Q: The target is a nuclear transport factor 2 family protein from Prosthecobacter sp., possibly just one domain of it: MKTTPPQVLSDYFAAVNDGRTDDAAACFSADALVHDESHDHQGREVIRAWMEETTLKYHPKVVVTQIQDVGRAFAATGMVSGTFPGSPLQFDYTFTVSGEEISHLSIR

The starting binder is a nanobody: EVQLVESGGGLVQAGGSLGLSCSASGLTLGDSLTGWYRQAPGKQREFVARISGSGFTSYADTVKGRFTISRDNAKNTVYLQMNSLKPEDTAVYYCSSRTKSDDRYWGQGTLVTVSS

This is the structural model for those sequences.
Amino acid sequence: MKTTPPQVLSDYFAAVNDGRTDDAAACFSADALVHDESHDHQGREVIRAWMEETTLKYHPKVVVTQIQDVGRAFAATGMVSGTFPGSPLQFDYTFTVSGEEISHLSIR
Amino acid sequence: EVQLVESGGGLVQAGGSLGLSCSASGLTLGDSLTGWYRQAPGKQREFVARISGSGFTSYADTVKGRFTISRDNAKNTVYLQMNSLKPEDTAVYYCSSRTKSDDRYWGQGTLVTVSS
């Protein structure tokens, strides 16, 4: 029923969970955009720095409960634990993927 | 000048094995994201396997358990060991490497034909 999600999505979550920030950043295209609630992070190096800071501050672990092909993107639901208030929290991810690279990621 | 040169392609019977090599000059594969992609006639090029600069490997579902990617940093070479080959694996196999500065290079490809 569901199409198999691109492997790059699994690689992204695994790298985040392992604290492998350079590998996580390598999943993005050079000009990728991450929209994180009210902030944009434009470009792979900016995204890498954001992920490194987030990892150091919150030590997040994500359990992906669902990934779904929604036509022009992939929607994922993750339960994220970390050292932030209210942990664990559910976050909704929307990925746009081109050529086994993430070009856009929105986290709500 | 950057070059990626694939070798090892050929004709093999279904169920057989074949090893591909990708040798690089002008860039260091241990510092880049290097992988194998394939394109069958009339189809889009598809991801097969990749190895990161840190050595982590990733595979398309269609090849997991049958194919193994590895890197020899001393030889500046990436390998793809293909076992349990099927006719569906018939394609031109391309080596590709993306540097941290986002330059991407492709080899010219090596043909793998799997006969039934």

Where on the target does it sit?

A: It covers a patch of helices, loops and a strand that is rich in charge, including the acidic D11, D23, E100 and E101 and the basic R20 and R44. Numbering runs sequentially along each chain, with no antibody scheme. All structures and binding effects here are computed predictions, not laboratory measurements.

Q: The first variant pairs G53T with F56Y in the binder's CDR2. G53 has no steady target contact, and F56 lies against the target's R20. What happens?

A: Predicted affinity rises sharply, and this becomes the current lead. T53 only grazes the target's D23, Y56 still lies against R20, and the binder's D102 now sits near the like-charged target E101. These contacts do not explain the gain, and neither replacement can be credited alone.

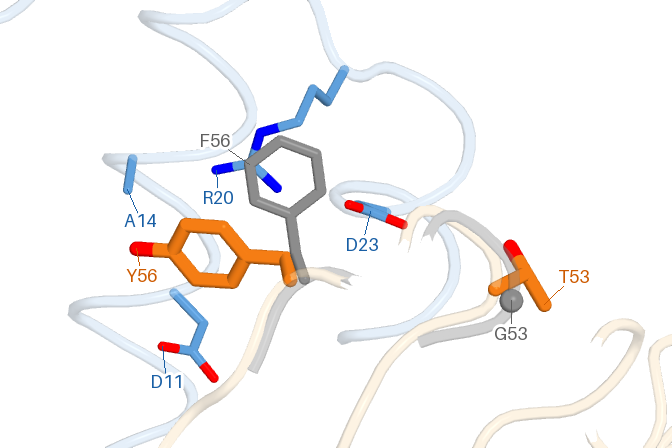
G53T and F56Y with target D11, A14, R20 and D23; old side chains are gray, new ones orange and target residues blue. The close-ups each come from a single predicted structure, whose polar contacts are dashed; only those that persist from model to model count as bonds in the text.

Q: What about Y56G with S58R? In CDR2, Y56 rests on the target's R20 and S58 hydrogen-bonds to its D11.

A: The pair is predicted to be severely damaging, and the binder has no reliable placement. Losing the ring, crowding position 58, or both could be responsible.

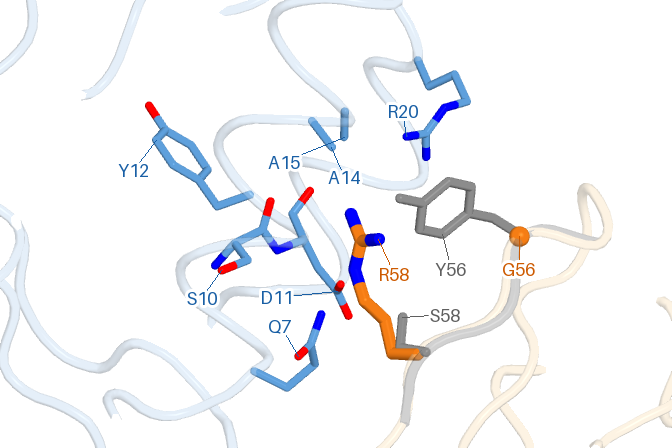
Y56G and S58R laid onto the earlier design's pose, with target Q7, D11, A14 and R20.

Q: And S58M alone, at the serine that bonds to D11?

A: It ranks far below the current lead, again without a trustworthy pose. Methionine is longer and has no hydroxyl to offer D11, which suggests that this spot suits a small hydrogen-bond donor.

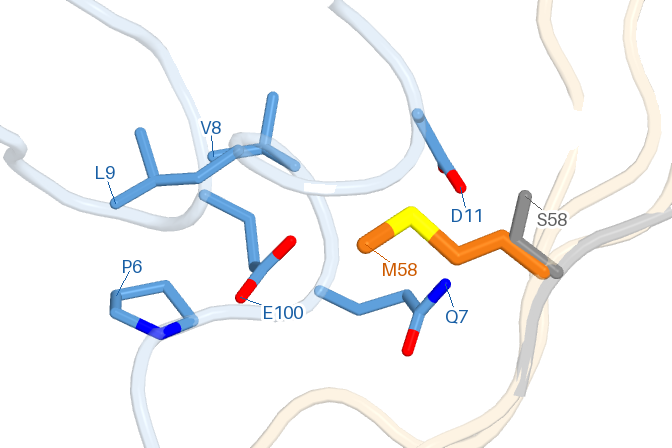
S58M laid onto the earlier design's pose, with target Q7, V8, D11 and E100.

Q: How do T53I and Y56F fare together? T53 brushes the target's D23, and Y56 lies on R20.

A: Predicted affinity falls steeply. I53 and F56 keep those same contacts. Elsewhere, the binder's S54 gains a backbone hydrogen bond to D23, the target's Q7 rests against binder S58 instead of F47, and binder D102 is no longer near E101. Each replacement removes a hydroxyl, which may matter on so polar a surface, but their effects cannot be separated.

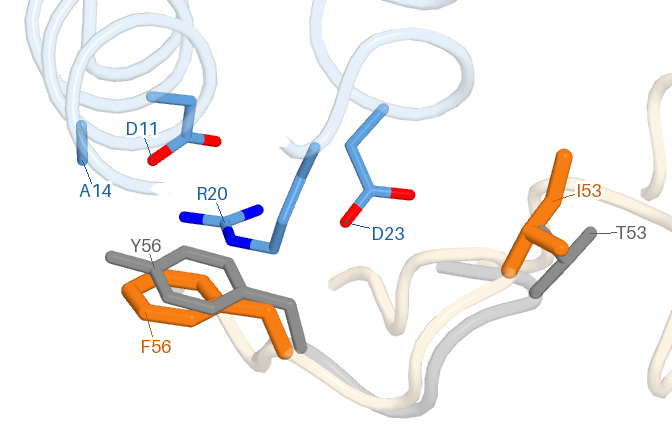
T53I and Y56F with target D11, A14, R20 and D23.

Q: In CDR3, the binder's K100 only skims the target's R44. What does K100Y do?

A: It ranks much worse. Y100 makes a backbone hydrogen bond with R44 and packs against the target's R44, E45 and R48, so added contact is no guarantee of improvement. Losing a positive charge near an acidic site may count, but the contacts leave the drop unexplained.

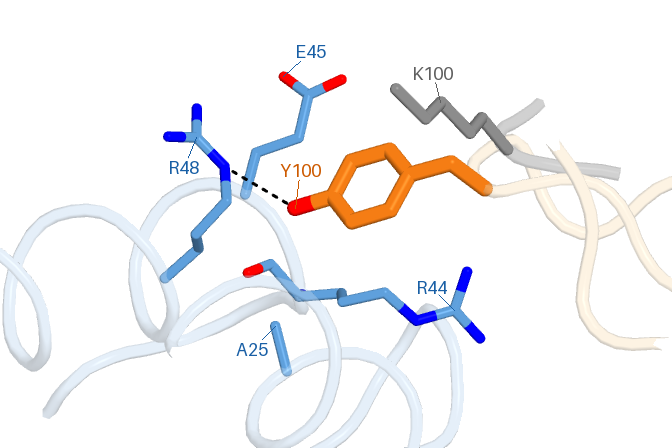
K100Y with target A25, R44, E45 and R48.

Q: The binder's R50, in CDR2, forms salt bridges with the target's D11 and E100. What about R50H?

A: That is predicted to be highly damaging, and no dependable pose emerges. Histidine is shorter and mostly uncharged at neutral pH, so it probably cannot bridge these carboxylates.

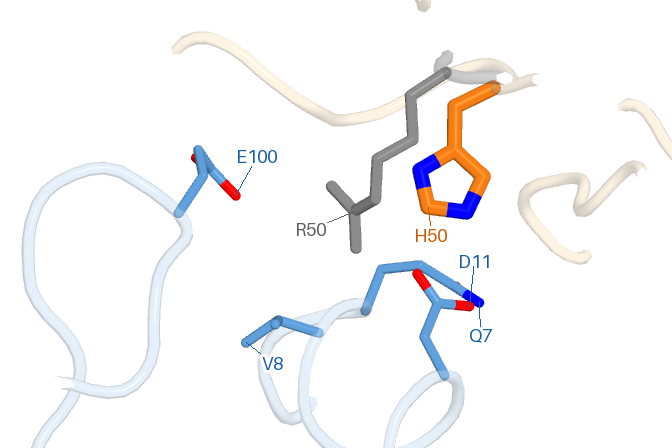
R50H with target Q7, V8, D11 and E100.

Q: S54 in CDR2 hydrogen-bonds to the target's D23. How does S54G compare?

A: It ranks lower than the current lead. G54 has no lasting contact with the target. The missing hydroxyl is the likely cost, and glycine may also loosen the loop.

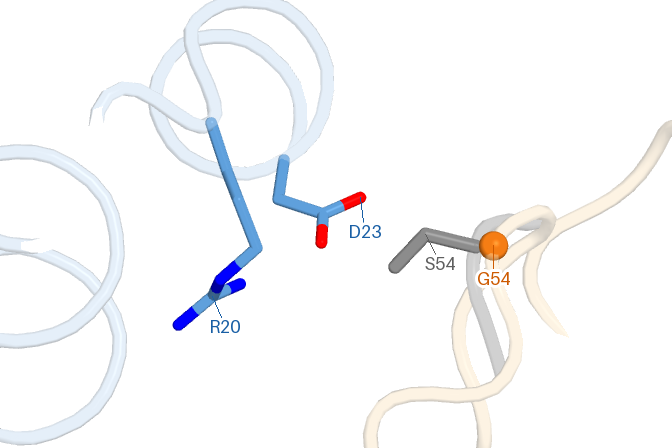
S54G with target R20 and D23.

Q: What does Y56S do to the binder's contact with R20?

A: Predicted affinity drops a long way, even though S56 hydrogen-bonds to the target's R20 and D23. A broad ring against the arginine seems to be worth more than these bonds, which must compete with water.

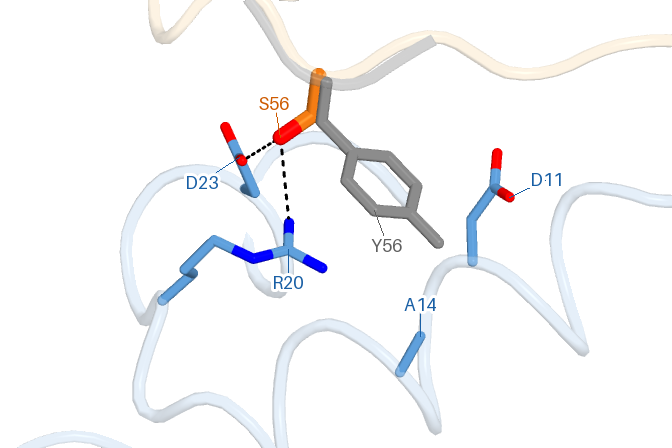
Y56S with target D11, A14, R20 and D23.

Q: R104 in CDR3 makes a salt bridge with the target's E101. What about R104K?

A: It is predicted to be advantageous and is carried into the current lead, alongside G53T and F56Y. K104 keeps the same salt bridge. Lysine's smaller charged tip might fit more easily, though the contacts show no clear reason.

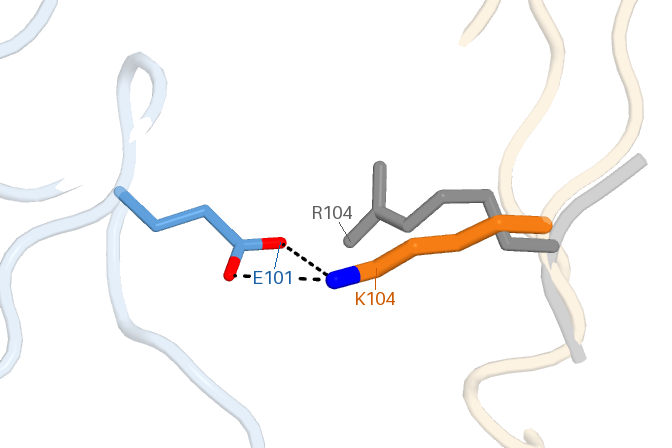
R104K with target E101.

Q: In CDR2, S52 hydrogen-bonds to the target's D23. What happens with S52Y?

A: The variant ranks higher and becomes the current lead. Y52 hydrogen-bonds to the target's D11 and packs against D11, D23, A26 and C27. The ring appears to fill space that serine leaves open between helices, while its hydroxyl finds a different aspartate.

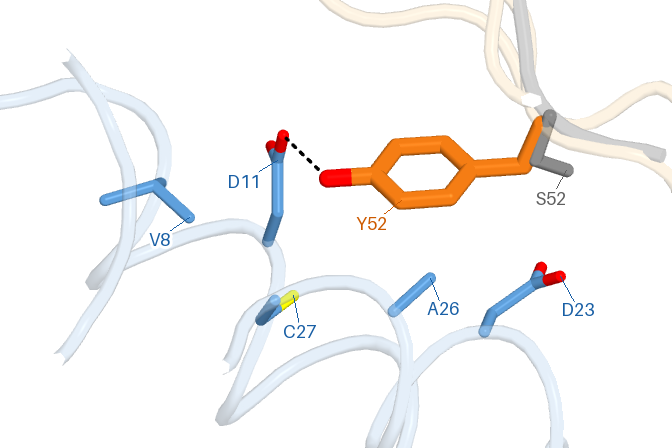
S52Y with target V8, D11, D23, A26 and C27.

Q: The binder's Y59, also in CDR2, has only a glancing contact with the target's Q7. What about Y59Q?

A: It is predicted to be tolerated, with no clear gain, so Y59 stays. Q59 is just as marginal, while the neighboring S58 now packs against Q7. This side chain probably contributes little to the interface.

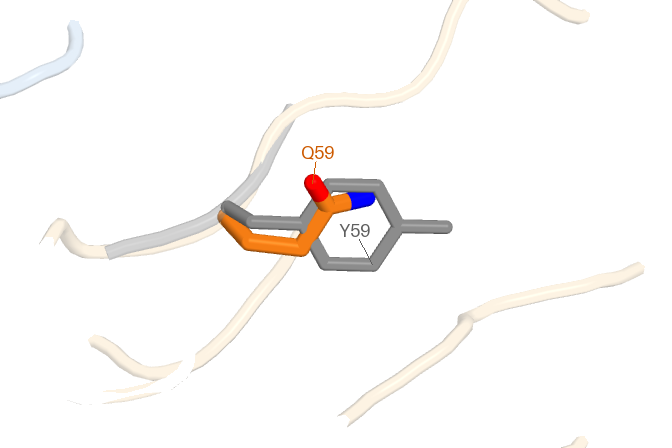
Y59Q, with no target residue close enough to be drawn.

Q: D102 in CDR3 rests on the target's A30 and forms a salt bridge with R44, but lies near the like-charged E101. How does D102N do?

A: Predicted affinity is about level, and D102 is kept. N102 still rests on A30 and now hydrogen-bonds to R44. Removing the charge gives up both an attraction and a repulsion, which may roughly cancel.

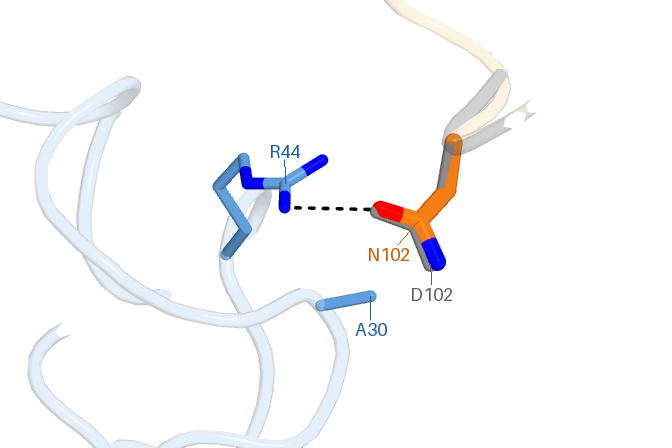
D102N with target A30 and R44.

Q: In the current lead, R50 bridges the target's D11 and E100 and also touches V8. What does R50K do?

A: It ranks about the same, so arginine remains. K50 holds the salt bridges without the V8 contact. Set beside R50H, this suggests that a positive charge on a long side chain is what counts.

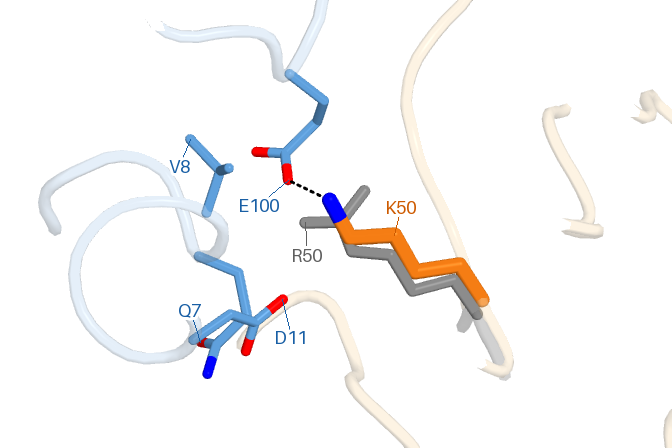
R50K with target Q7, V8, D11 and E100.

Q: And Y52V? The tyrosine bonds to the target's D11 and packs on D11, D23, A26 and C27.

A: Predicted affinity falls. V52 hardly reaches D23, and the binder's R50 loses its contact with V8. Valine is apparently too short to fill the space, and it has no hydroxyl for either aspartate.

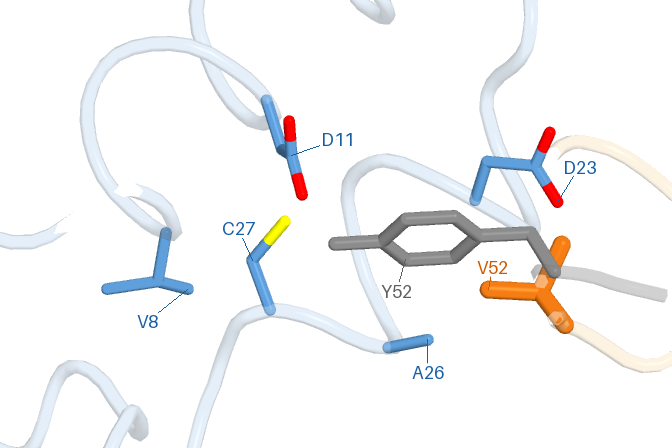
Y52V with target V8, D11, D23, A26 and C27.

Q: What about Y56W, at the tyrosine lying on the target's R20?

A: It is predicted to be tolerated, and the current lead is unchanged. W56 stays on R20 and extends to the target's D11 and A14. Given the result with serine, an aromatic face seems to matter here, though a larger one brings no evident benefit.

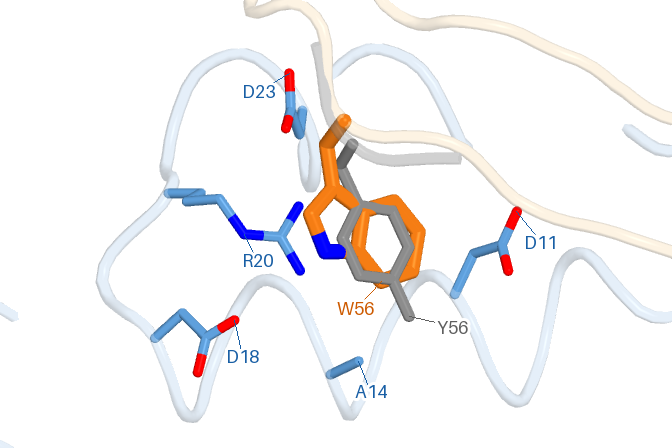
Y56W with target D11, A14, R20 and D23.

Q: How does Y52R compare, given the tyrosine's bond to D11 and its packing on D11, D23, A26 and C27?

A: It ranks far worse. R52 forms a salt bridge with D11 and touches D23, but the packing on A26 and C27 is gone, as is the contact between binder R50 and V8. Since even serine does better here, lost packing is unlikely to be the whole story. Another positive charge may compete with R50 for D11.

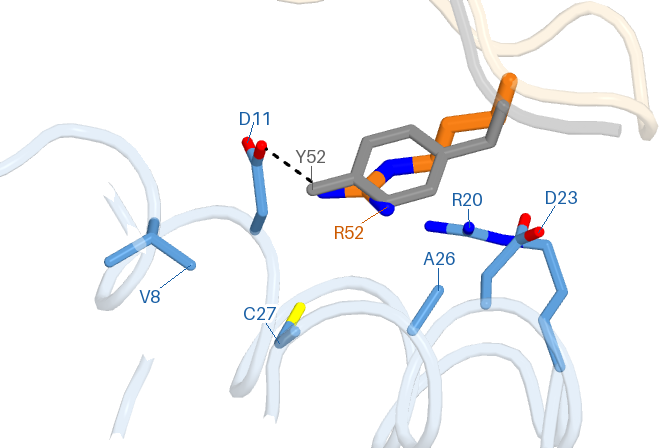
Y52R with target V8, D11, D23, A26 and C27.

Q: Which design is best overall?

A: The one with S52Y, G53T, F56Y and R104K. It ranks far above the start, and its predicted interface is confident. Its sequence is: EVQLVESGGGLVQAGGSLGLSCSASGLTLGDSLTGWYRQAPGKQREFVARIYTSGYTSYADTVKGRFTISRDNAKNTVYLQMNSLKPEDTAVYYCSSRTKSDDKYWGQGTLVTVSS

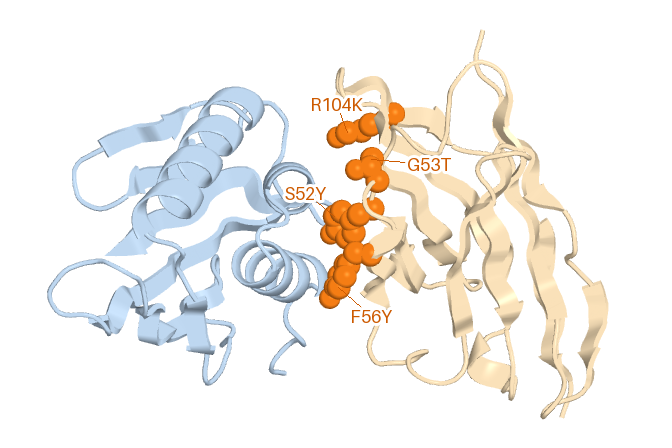
The whole final complex, with the target pale blue, the binder pale orange and side chains that differ from the start as orange spheres.

Q: So what does this target want from a binder?

A: The predictions favor a CDR2 built around the target's D11 and D23. Binder position 50 needs arginine or lysine to reach D11 and E100. Tyrosine does best among the residues tried at 52, bonding to D11 while covering A26 and C27. Serines at 54 and 58 supply hydroxyls to D23 and D11, and tyrosine or tryptophan at 56 lies against R20. T53 belongs to the favored combination, though its own share is unknown.

In CDR3, lysine is preferred at 104, opposite the target's E101, while 102 accepts aspartate or asparagine beside R44. Binder R98 also pairs with E101 and bonds to the backbone of A26, and framework F47 rests on the target's Q7 and E100, but neither is varied.

The predictions argue against histidine at binder position 50, valine or arginine at 52, glycine at 54, serine at 56, methionine at 58, tyrosine at 100, and T53I combined with Y56F. Well-placed rings, hydroxyls and charges appear to matter more here than simply adding contacts.